Designing a minibinder against a Nocardia DUF3558 family protein

A loop tyrosine marked the binding site on the target, a DUF3558 family protein from Nocardia. Near it lay a nonpolar patch formed by a phenylalanine and an isoleucine, and a set of strands carrying positively charged arginines.

Target sequence: MKYRGIAEAVAAMTVIGLFVYGEKGIEWTTTGASTSTSTPAVWNPCTGIPDDALRAAGLLPATEDSGIPSRFGSGREVCRWFAPHISYAVTVYSTTETVTELERWDAEDATIAGRTGRRLKDAGASEHLNCLVAFPAQQGAVQLRVHVYRDSLDDDIPCRVLDLVAPPLMPVLPR

The starting binder, 77 residues folded into three helices: QNETDIEEFIKIVKEYIEKVLREFKDIDEDDFDEIENDIYIIVRKFLKKNGDTDPEDLQSIFRKLIKILKKLLNKKR

Structure prediction before any mutation:
Amino acid sequence: MKYRGIAEAVAAMTVIGLFVYGEKGIEWTTTGASTSTSTPAVWNPCTGIPDDALRAAGLLPATEDSGIPSRFGSGREVCRWFAPHISYAVTVYSTTETVTELERWDAEDATIAGRTGRRLKDAGASEHLNCLVAFPAQQGAVQLRVHVYRDSLDDDIPCRVLDLVAPPLMPVLPR
Amino acid sequence: QNETDIEEFIKIVKEYIEKVLREFKDIDEDDFDEIENDIYIIVRKFLKKNGDTDPEDLQSIFRKLIKILKKLLNKKR
Repeated sequence: MKYRGIAEAVAAMTVIGLFVYGEKGIEWTTTGASTSTSTPAVWNPCTGIPDDALRAAGLLPATEDSGIPSRFGSGREVCRWFAPHISYAVTVYSTTETVTELERWDAEDATIAGRTGRRLKDAGASEHLNCLVAFPAQQGAVQLRVHVYRDSLDDDIPCRVLDLVAPPLMPVLPR
Repeated sequence: QNETDIEEFIKIVKEYIEKVLREFKDIDEDDFDEIENDIYIIVRKFLKKNGDTDPEDLQSIFRKLIKILKKLLNKKR
């Protein structure tokens, strides 16, 4: 039986937005009118990955999310998709930065779907919720990140999910 | 499931989002992932407490909250 309060909870999220916008002086007047950033011609995962590859990776093409917060910069394209029920998300990065330039701290060799790359281990509270692997490409690098939504920090599920989603995605990633 | 539980949920989400806006000047991708996971946990606990096991409800509420968060973060910077 569906919970009848869901429509009320969704409507309440509009109230949250109005409350935070109004009280903090944040204006609502500019919807989606983002100024275009100067973007180099790097491979764009949002348009470069066909829906069939996304579905084979267990992702929903309709959940495409290109508005992920990131640092300003040129030479970078980012896209993300979710699995059903928010069980995991996959983010694909395309950069002019090389794998060596992306490594800062801990990195280890990885072979994912037959392609040699480097698993990047960032220092952070979410490290156990993510698995990030970078692969050399002619333009610089391509990266795959898997995020698994949960309240436990105790296992390596994100990297195991990455091993499952990478094979259908790898053929369409730049080399 | 009832109006009191929904009001409590709104309060928890509002307080968390206000905390994020107060504590973060610039949010990188790892910070955003952590914040998203916290919101996921808040939504999942609310739905579980109210006996809602429909995965579509979780997905609907979560994605709408994330859209609101992204808009608030864009305007703050």

All structures and binding outcomes here were computed, and none was checked by experiment. Each variant was made from the best design so far, called the template, and compared with it. Mutations always refer to the binder.

The first variant combined Glu36Lys, Ile41Met and Leu72Val, and the modelled interaction became much weaker. Binder Glu36 had formed a salt bridge with target Arg80 and a hydrogen bond with the loop tyrosine, Tyr149. Binder Ile41 had rested against target Arg150 and Asp151, while position 72 had no lasting contact. The variant could not be placed reliably. A lysine facing an arginine was a likely cause, though it was not tested alone.

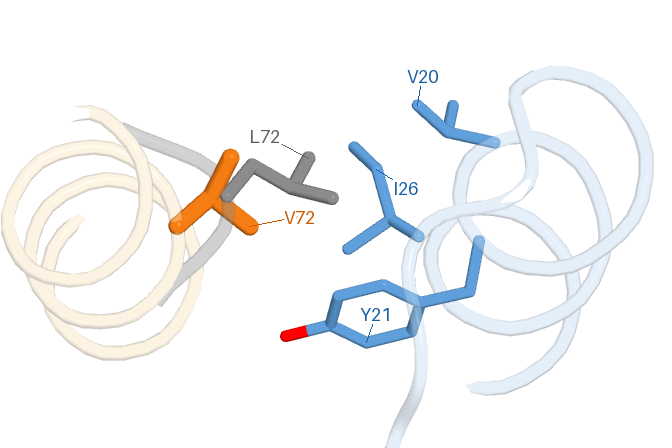
Leu72Val near target Val20, Tyr21 and Ile26, with the old side chain gray, the new one orange and target residues blue. Here and below, any dashes link polar atoms that lie close in one sampled model; the discussion ignores those that don't recur across predictions.

Ile61Tyr with Lys70Ile also weakened the modelled interaction greatly. In the third helix, position 61 had made no steady contact, but Lys70 had paired with target Asp65 and touched target Gly67. Isoleucine could not supply that charge, which may explain why no dependable binding arrangement emerged.

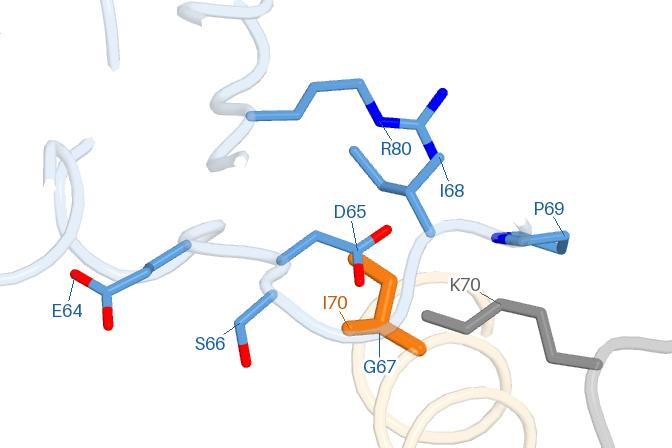
Lys70Ile beside target Asp65, Gly67 and Pro69.

With Asn2Trp, Asn50Phe and Asp57Ser, predicted binding fell sharply. Binder Asn50 had leaned on target Tyr3, binder Asn2 had only grazed it, and position 57 had no regular partner. The variant's placement was uncertain, and these sparse contacts did not explain so large a loss.

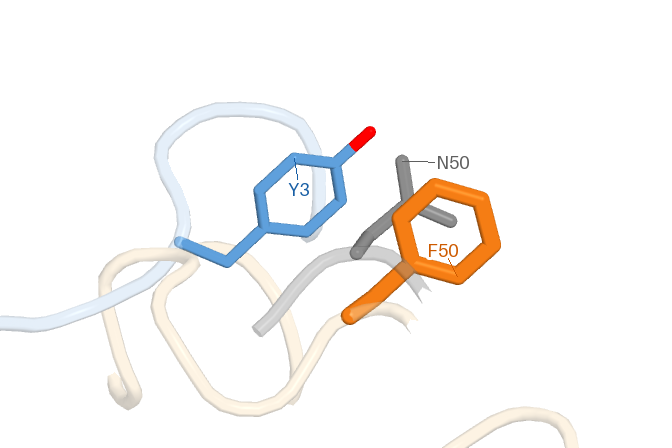
Asn50Phe beside target Tyr3.

Lys64Leu, Leu65Gly and Ile68Met gave a far weaker modelled interaction. Binder Leu65 had lain against target Met13, which binder Ile68 brushed, while position 64 made no steady contact. Glycine removed a nonpolar side chain and may have loosened the third helix, but there was no trustworthy model of the complex to check this against.

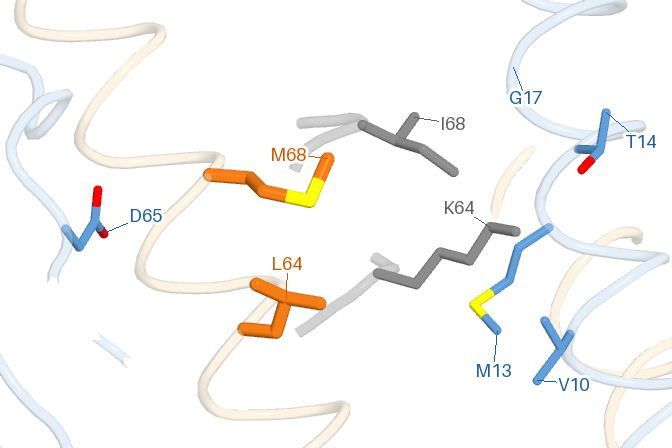
Lys64Leu and Ile68Met with target Val10, Met13, Thr14 and Asp65.

Pairing Asp30Ser with Ile61Met left the modelled interaction much weaker. Asp30, in the binder's second helix, had formed a salt bridge with target Arg145 despite lying near the like-charged target Asp122. The variant found no clear position on the target. The lost attraction may have outweighed any relief from repulsion, although the change at the noncontacting position 61 could also have contributed.

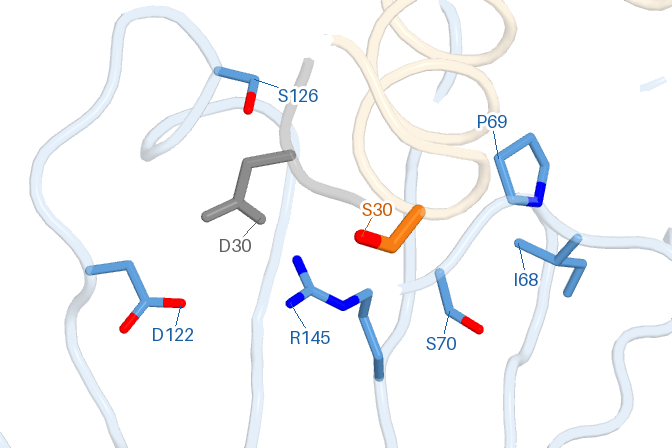
Asp30Ser among target Asp122, Ser126 and Arg145.

Ile6Val, Phe32Val and Arg77Gln weakened the modelled interaction. Binder Phe32 had sat against target Pro69, binder Ile6 had skimmed target Tyr3, and the last residue had no steady partner. Aromatic rings stack well on proline, and valine was perhaps too short to substitute, though the new arrangement was too uncertain to tell.

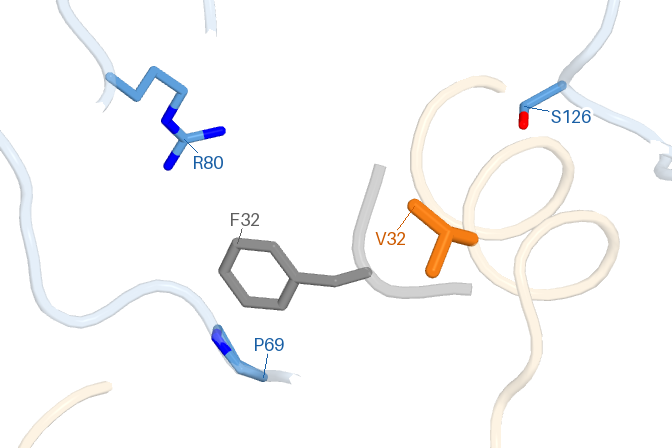
Phe32Val with target Pro69, Arg80 and Ser126.

After Gln1Met, Gln59Asp and Lys75Glu, the modelled interaction was essentially unchanged. Binder position 59 lost its hydrogen bond to the backbone of target His85 but stayed against target Ile86. The binder shifted, drawing its Leu58 off that isoleucine, and positions 1 and 75 remained out of steady contact. The hydrogen bond seemed dispensable, and the starting design remained the template.

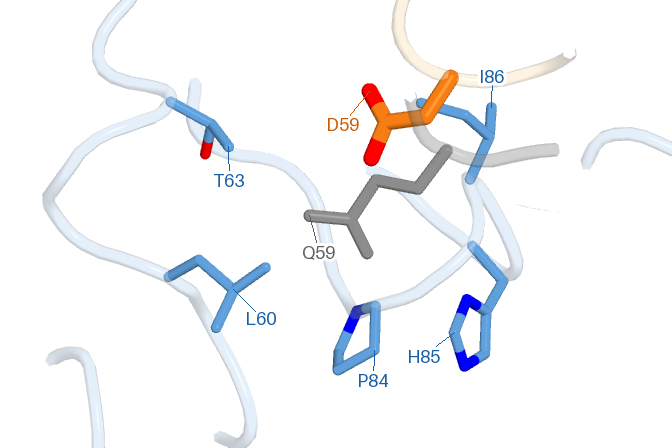
Gln59Asp beside target His85 and Ile86.

Gln59Asp, this time with Ser60Ala and Arg63Tyr, made the modelled interaction stronger. Where binder Arg63 had touched only target Thr63, the tyrosine also reached target Phe82 and Ile86. Binder Asp59 merely grazed target His85 and Ile86, and position 60 stayed clear. As the binder resettled, its Glu29 met target Arg71 and its Glu34 met target Ala125, while its Asp30 left target Arg145 and its Leu58 left target Ile86. An aromatic ring on the nonpolar patch was a plausible source of the gain, but was not isolated. All three mutations entered the template.

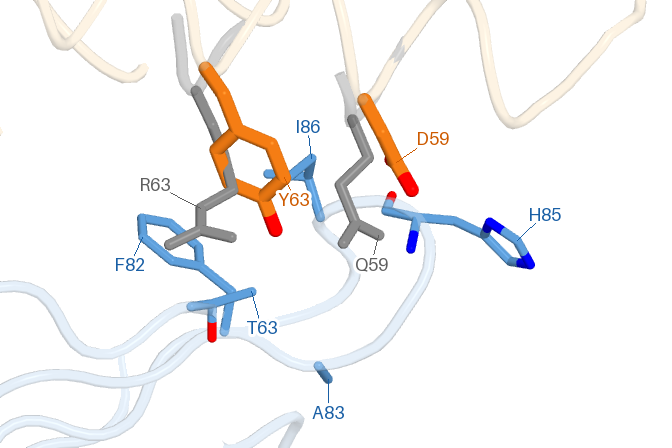
Arg63Tyr and Gln59Asp with target Thr63, Phe82, His85 and Ile86.

On this template, Asp38Ala, Lys49Pro and Phe62Val made the modelled interaction far weaker. Binder Asp38 had touched target Ile16, binder Lys49 had formed a salt bridge with target Glu8, and binder Phe62 had nestled among target Phe82, Ile86 and Tyr149. No reliable placement remained. Shrinking that central ring and putting proline into a helix were both credible causes.

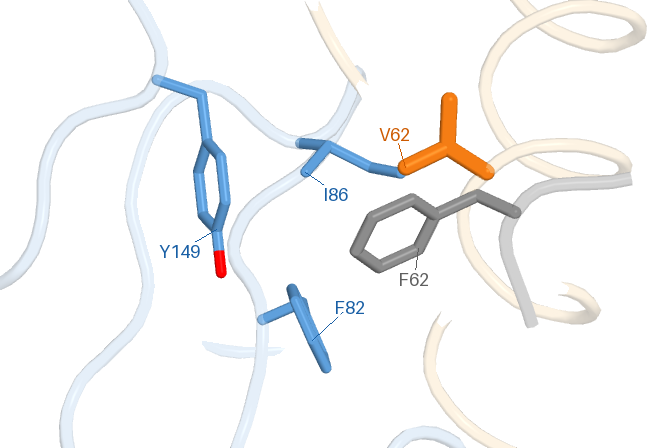
Phe62Val facing target Phe82, Ile86 and Tyr149.

Asp30Asn and Asn74Lys brought a steep drop in predicted binding. In the template, Asp30 had a salt bridge to target Arg71 and a hydrogen bond to target Ser126, whereas asparagine made only a backbone hydrogen bond with that serine. Position 74 had no steady contact either way, and a shift cost binder Lys70 its bond to the backbone of target Ser66. As with serine earlier, losing the negative charge at position 30 looked costly.

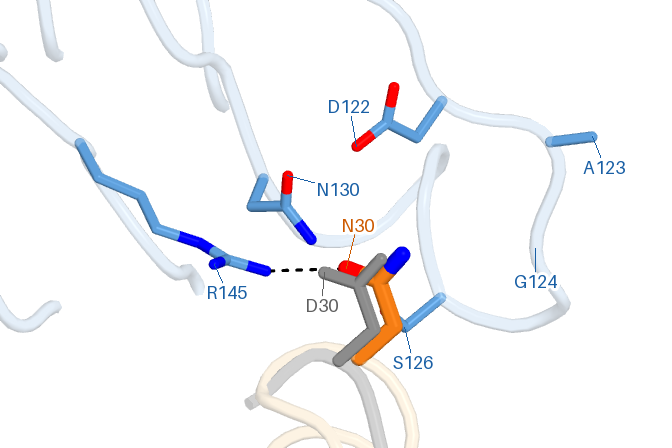
Asp30Asn near target Asp122, Ser126 and Arg145.

The variant carrying Glu36Gln, Phe46Leu and Asn50Phe had a much weaker modelled interaction. Binder Phe46 had only brushed target Ala9, and position 50 no longer had a partner, but binder Glu36 had engaged target Arg80 and Tyr149. Glutamine keeps roughly the shape of glutamate without its charge, so suspicion fell on the salt bridge, although the variant's own contacts could not be resolved.

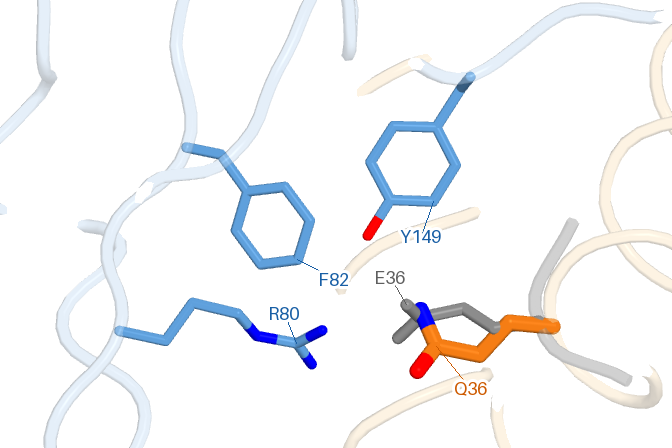
Glu36Gln with target Arg80, Phe82 and Tyr149.

Asp5Glu, Asp30Ser and Tyr63Phe weakened the modelled interaction severely. Binder Ser30 kept a hydrogen bond to target Ser126 but lost the salt bridge to target Arg71. Binder Phe63 stayed on the nonpolar patch but left target Thr63, and position 5 lost a faint touch with target Lys2. In the shifted complex, binder Glu29 parted from target Arg71 and Arg145, and binder Lys70 approached the like-charged target Arg80. This again fitted a need for an acid at position 30.

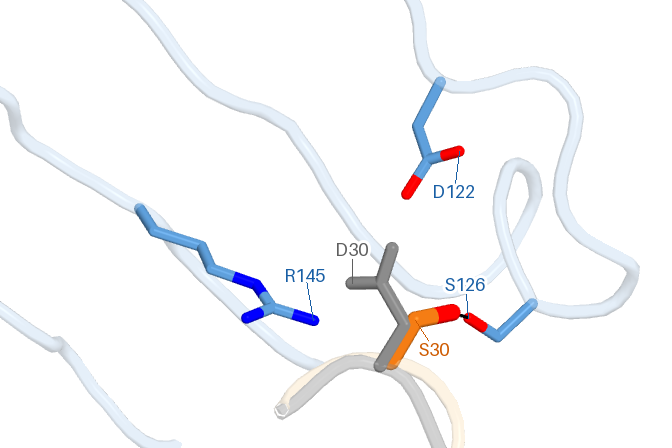
Asp30Ser beside target Asp122, Ser126 and Arg145.

When Asn2Ser, Asp33Phe and Asn74Lys were introduced, the modelled interaction grew stronger. Binder Asp33 had formed salt bridges with target Arg71 and Arg145 and touched target His147. Phenylalanine instead lay against Arg145, perhaps benefiting from the attraction between an aromatic face and a cation. Neither of the other new side chains contacted the target steadily. The binder moved, its Glu34 bonding to the backbone of target Ser126 and its Lys70 trading target Ser66 for Gly67. All three mutations were kept, and the presence of Asn74Lys suggested that Asp30Asn had caused the earlier loss.

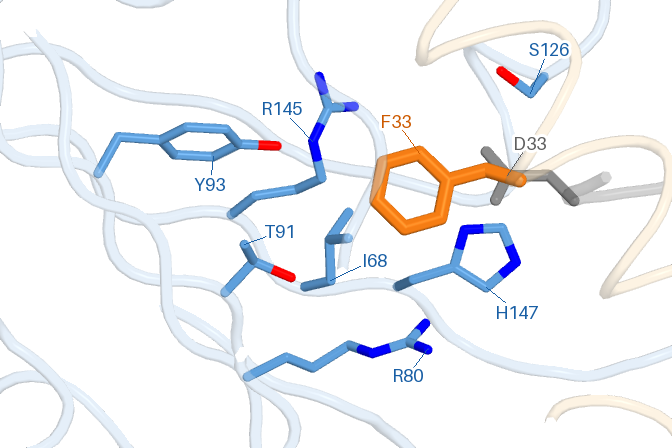
Asp33Phe among target Ile68, Arg145 and His147.

Phe9Leu, Glu23Trp and Ile41Ala produced a weaker modelled interaction. The two first-helix positions had no steady target contact before or after. Alanine at position 41 no longer reached target Arg150 and Asp151, and the accompanying shift brought binder Arg44 near the like-charged Arg150 and pulled binder Asn37 off target Leu129. The bulk of isoleucine had probably helped seat the second helix.

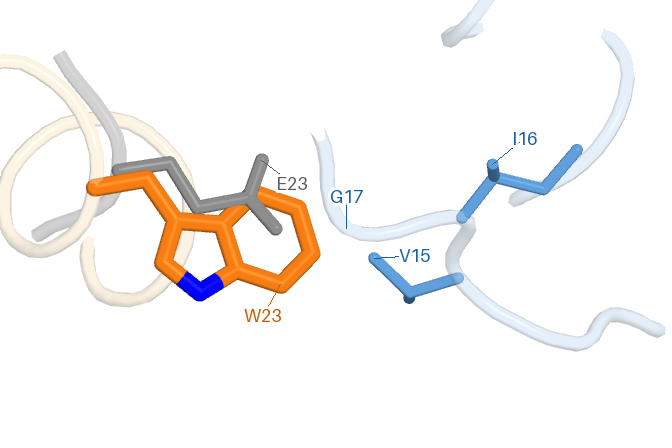
Glu23Trp with target Val15, Ile16 and Gly17.

With Tyr16Glu, Asp31Ile and Phe32Val, the modelled interaction again lost strength. Binder Glu16 gained contact with target Val10 and a hydrogen bond to target Thr14, and binder Ile31 newly engaged target Tyr21. However, valine gave up the hold that binder Phe32 had on target Ile68 and Pro69, and binder Glu36 no longer lay against target Tyr149. The new contacts apparently did not make up for these losses.

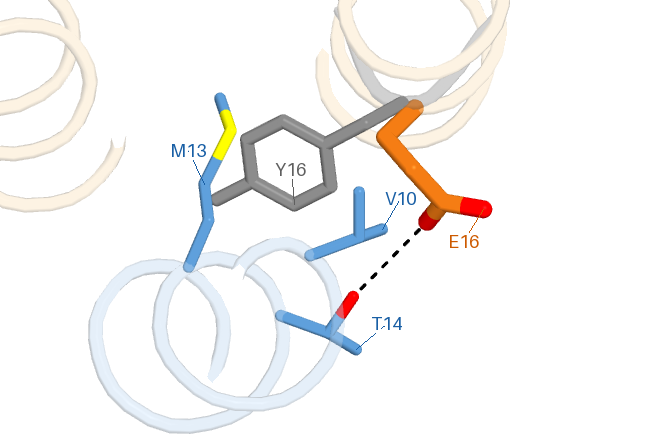
Tyr16Glu beside target Val10, Met13 and Thr14.

Lys45Val together with Lys70Leu made the modelled interaction much weaker. Position 45 lost only a slight touch with target Asp151. Binder Leu70 still met target Asp65 but could not form the salt bridge and no longer reached target Gly67, while binder Glu34 slipped away from target Ala125 and Ser126. Like isoleucine before it, leucine seemed a poor partner for an aspartate.

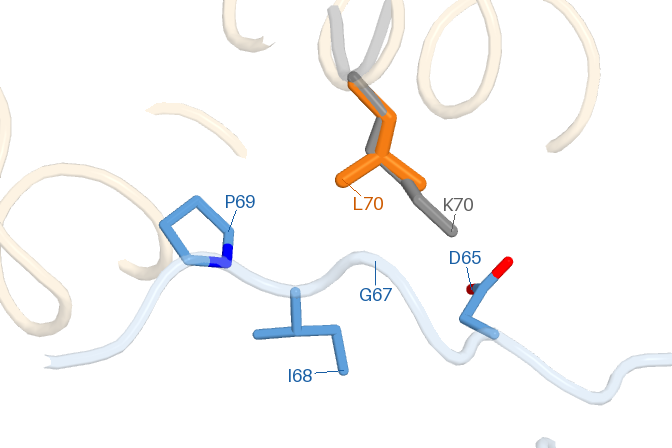
Lys70Leu near target Asp65, Gly67 and Pro69.

Ile66Leu and Leu73Val strengthened the modelled interaction. Binder Ile66 had scarcely reached target Arg80, whereas leucine settled against target Phe82, and valine at position 73 preserved the contact with target Pro69. Elsewhere, binder Tyr16 gained contact with target Met13, binder Asp59 bonded to target His85, and target Tyr149 exchanged contact with binder Phe62 for binder Asn37. Leucine's shape may have suited the nonpolar patch better, though the mutations were not separated. Both joined the template.

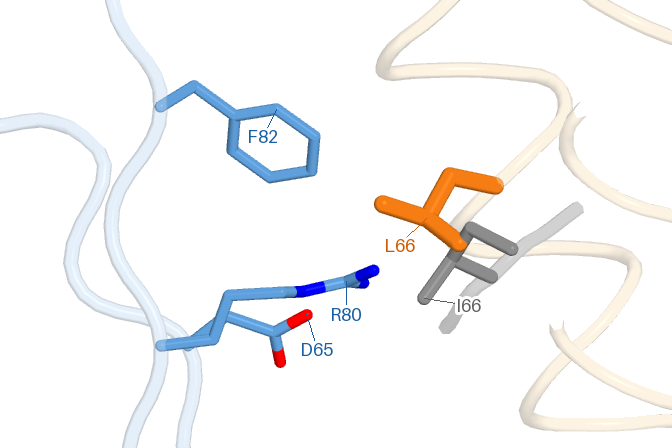
Ile66Leu with target Asp65, Arg80 and Phe82.

Tyr16Glu, Glu29Ala and Phe32Val left the modelled interaction far weaker. Binder Glu29 had formed a salt bridge with target Arg76, hydrogen-bonded to target Tyr93 and rested against target Trp28, while alanine touched only target Ile68. Binder Val32 again lost target Ile68 and Pro69, and binder Glu36 lost its hydrogen bond to target Tyr149, though position 16 still met target Met13 and Thr14. The drop exceeded that of the earlier variant sharing two of these mutations, which hinted at a role for Glu29.

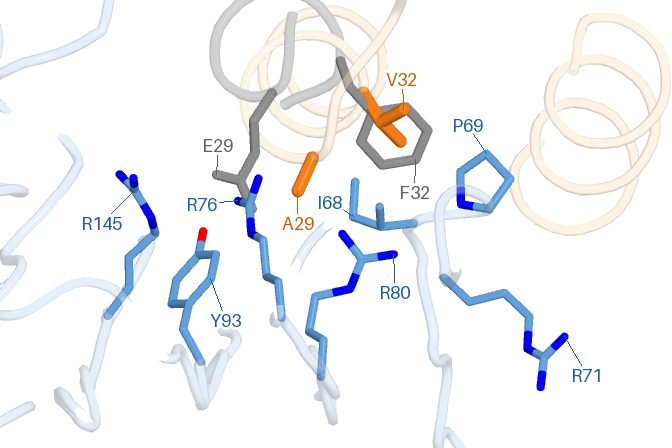
Glu29Ala and Phe32Val with target Ile68, Pro69, Arg76 and Tyr93.

The best design carried Asn2Ser, Asp33Phe, Gln59Asp, Ser60Ala, Arg63Tyr, Ile66Leu, Leu73Val and Asn74Lys. Its modelled interaction was far stronger than that of the starting binder, and its interface was predicted with confidence.

Final sequence: QSETDIEEFIKIVKEYIEKVLREFKDIDEDDFFEIENDIYIIVRKFLKKNGDTDPEDLDAIFYKLLKILKKLVKKKR

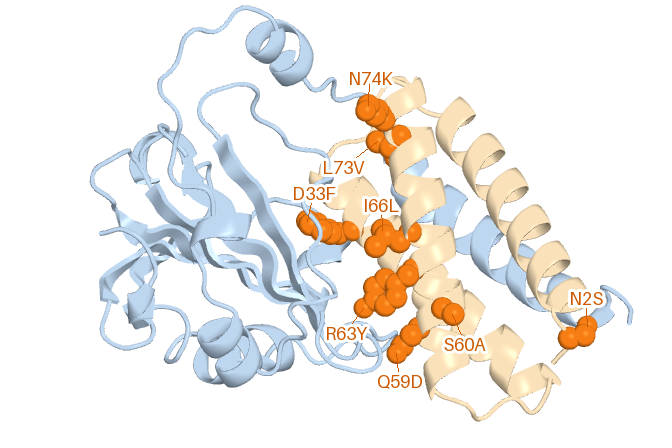
The final complex, with the target pale blue, the binder pale orange and side chains that differ from the start as orange spheres.

Overall, the predictions favored a binder that covered the target's nonpolar surfaces and matched the charges around them. Aromatic rings at binder positions 62 and 63 and leucine at 66 covered the patch formed by target Phe82 and Ile86, while binder Asn37 and Tyr40, which were never varied, lay against target Tyr149. The second helix fared best with phenylalanine at 32 against target Ile68 and Pro69, phenylalanine at 33 against target Arg145, and isoleucine at 41 against target Arg150 and Asp151. The favored charges were glutamate at 29 for target Arg76, glutamate at 36 for target Arg80, and lysine at 70 for target Asp65. Aspartate was also preferred at 30, although its final contacts did not explain why.

Because mutations always came in groups, each preference was an inference. On that basis, the changes to avoid were neutralizing or reversing those charges, shrinking the side chains at binder positions 32, 41 or 62, and placing glycine or proline within the binding helices.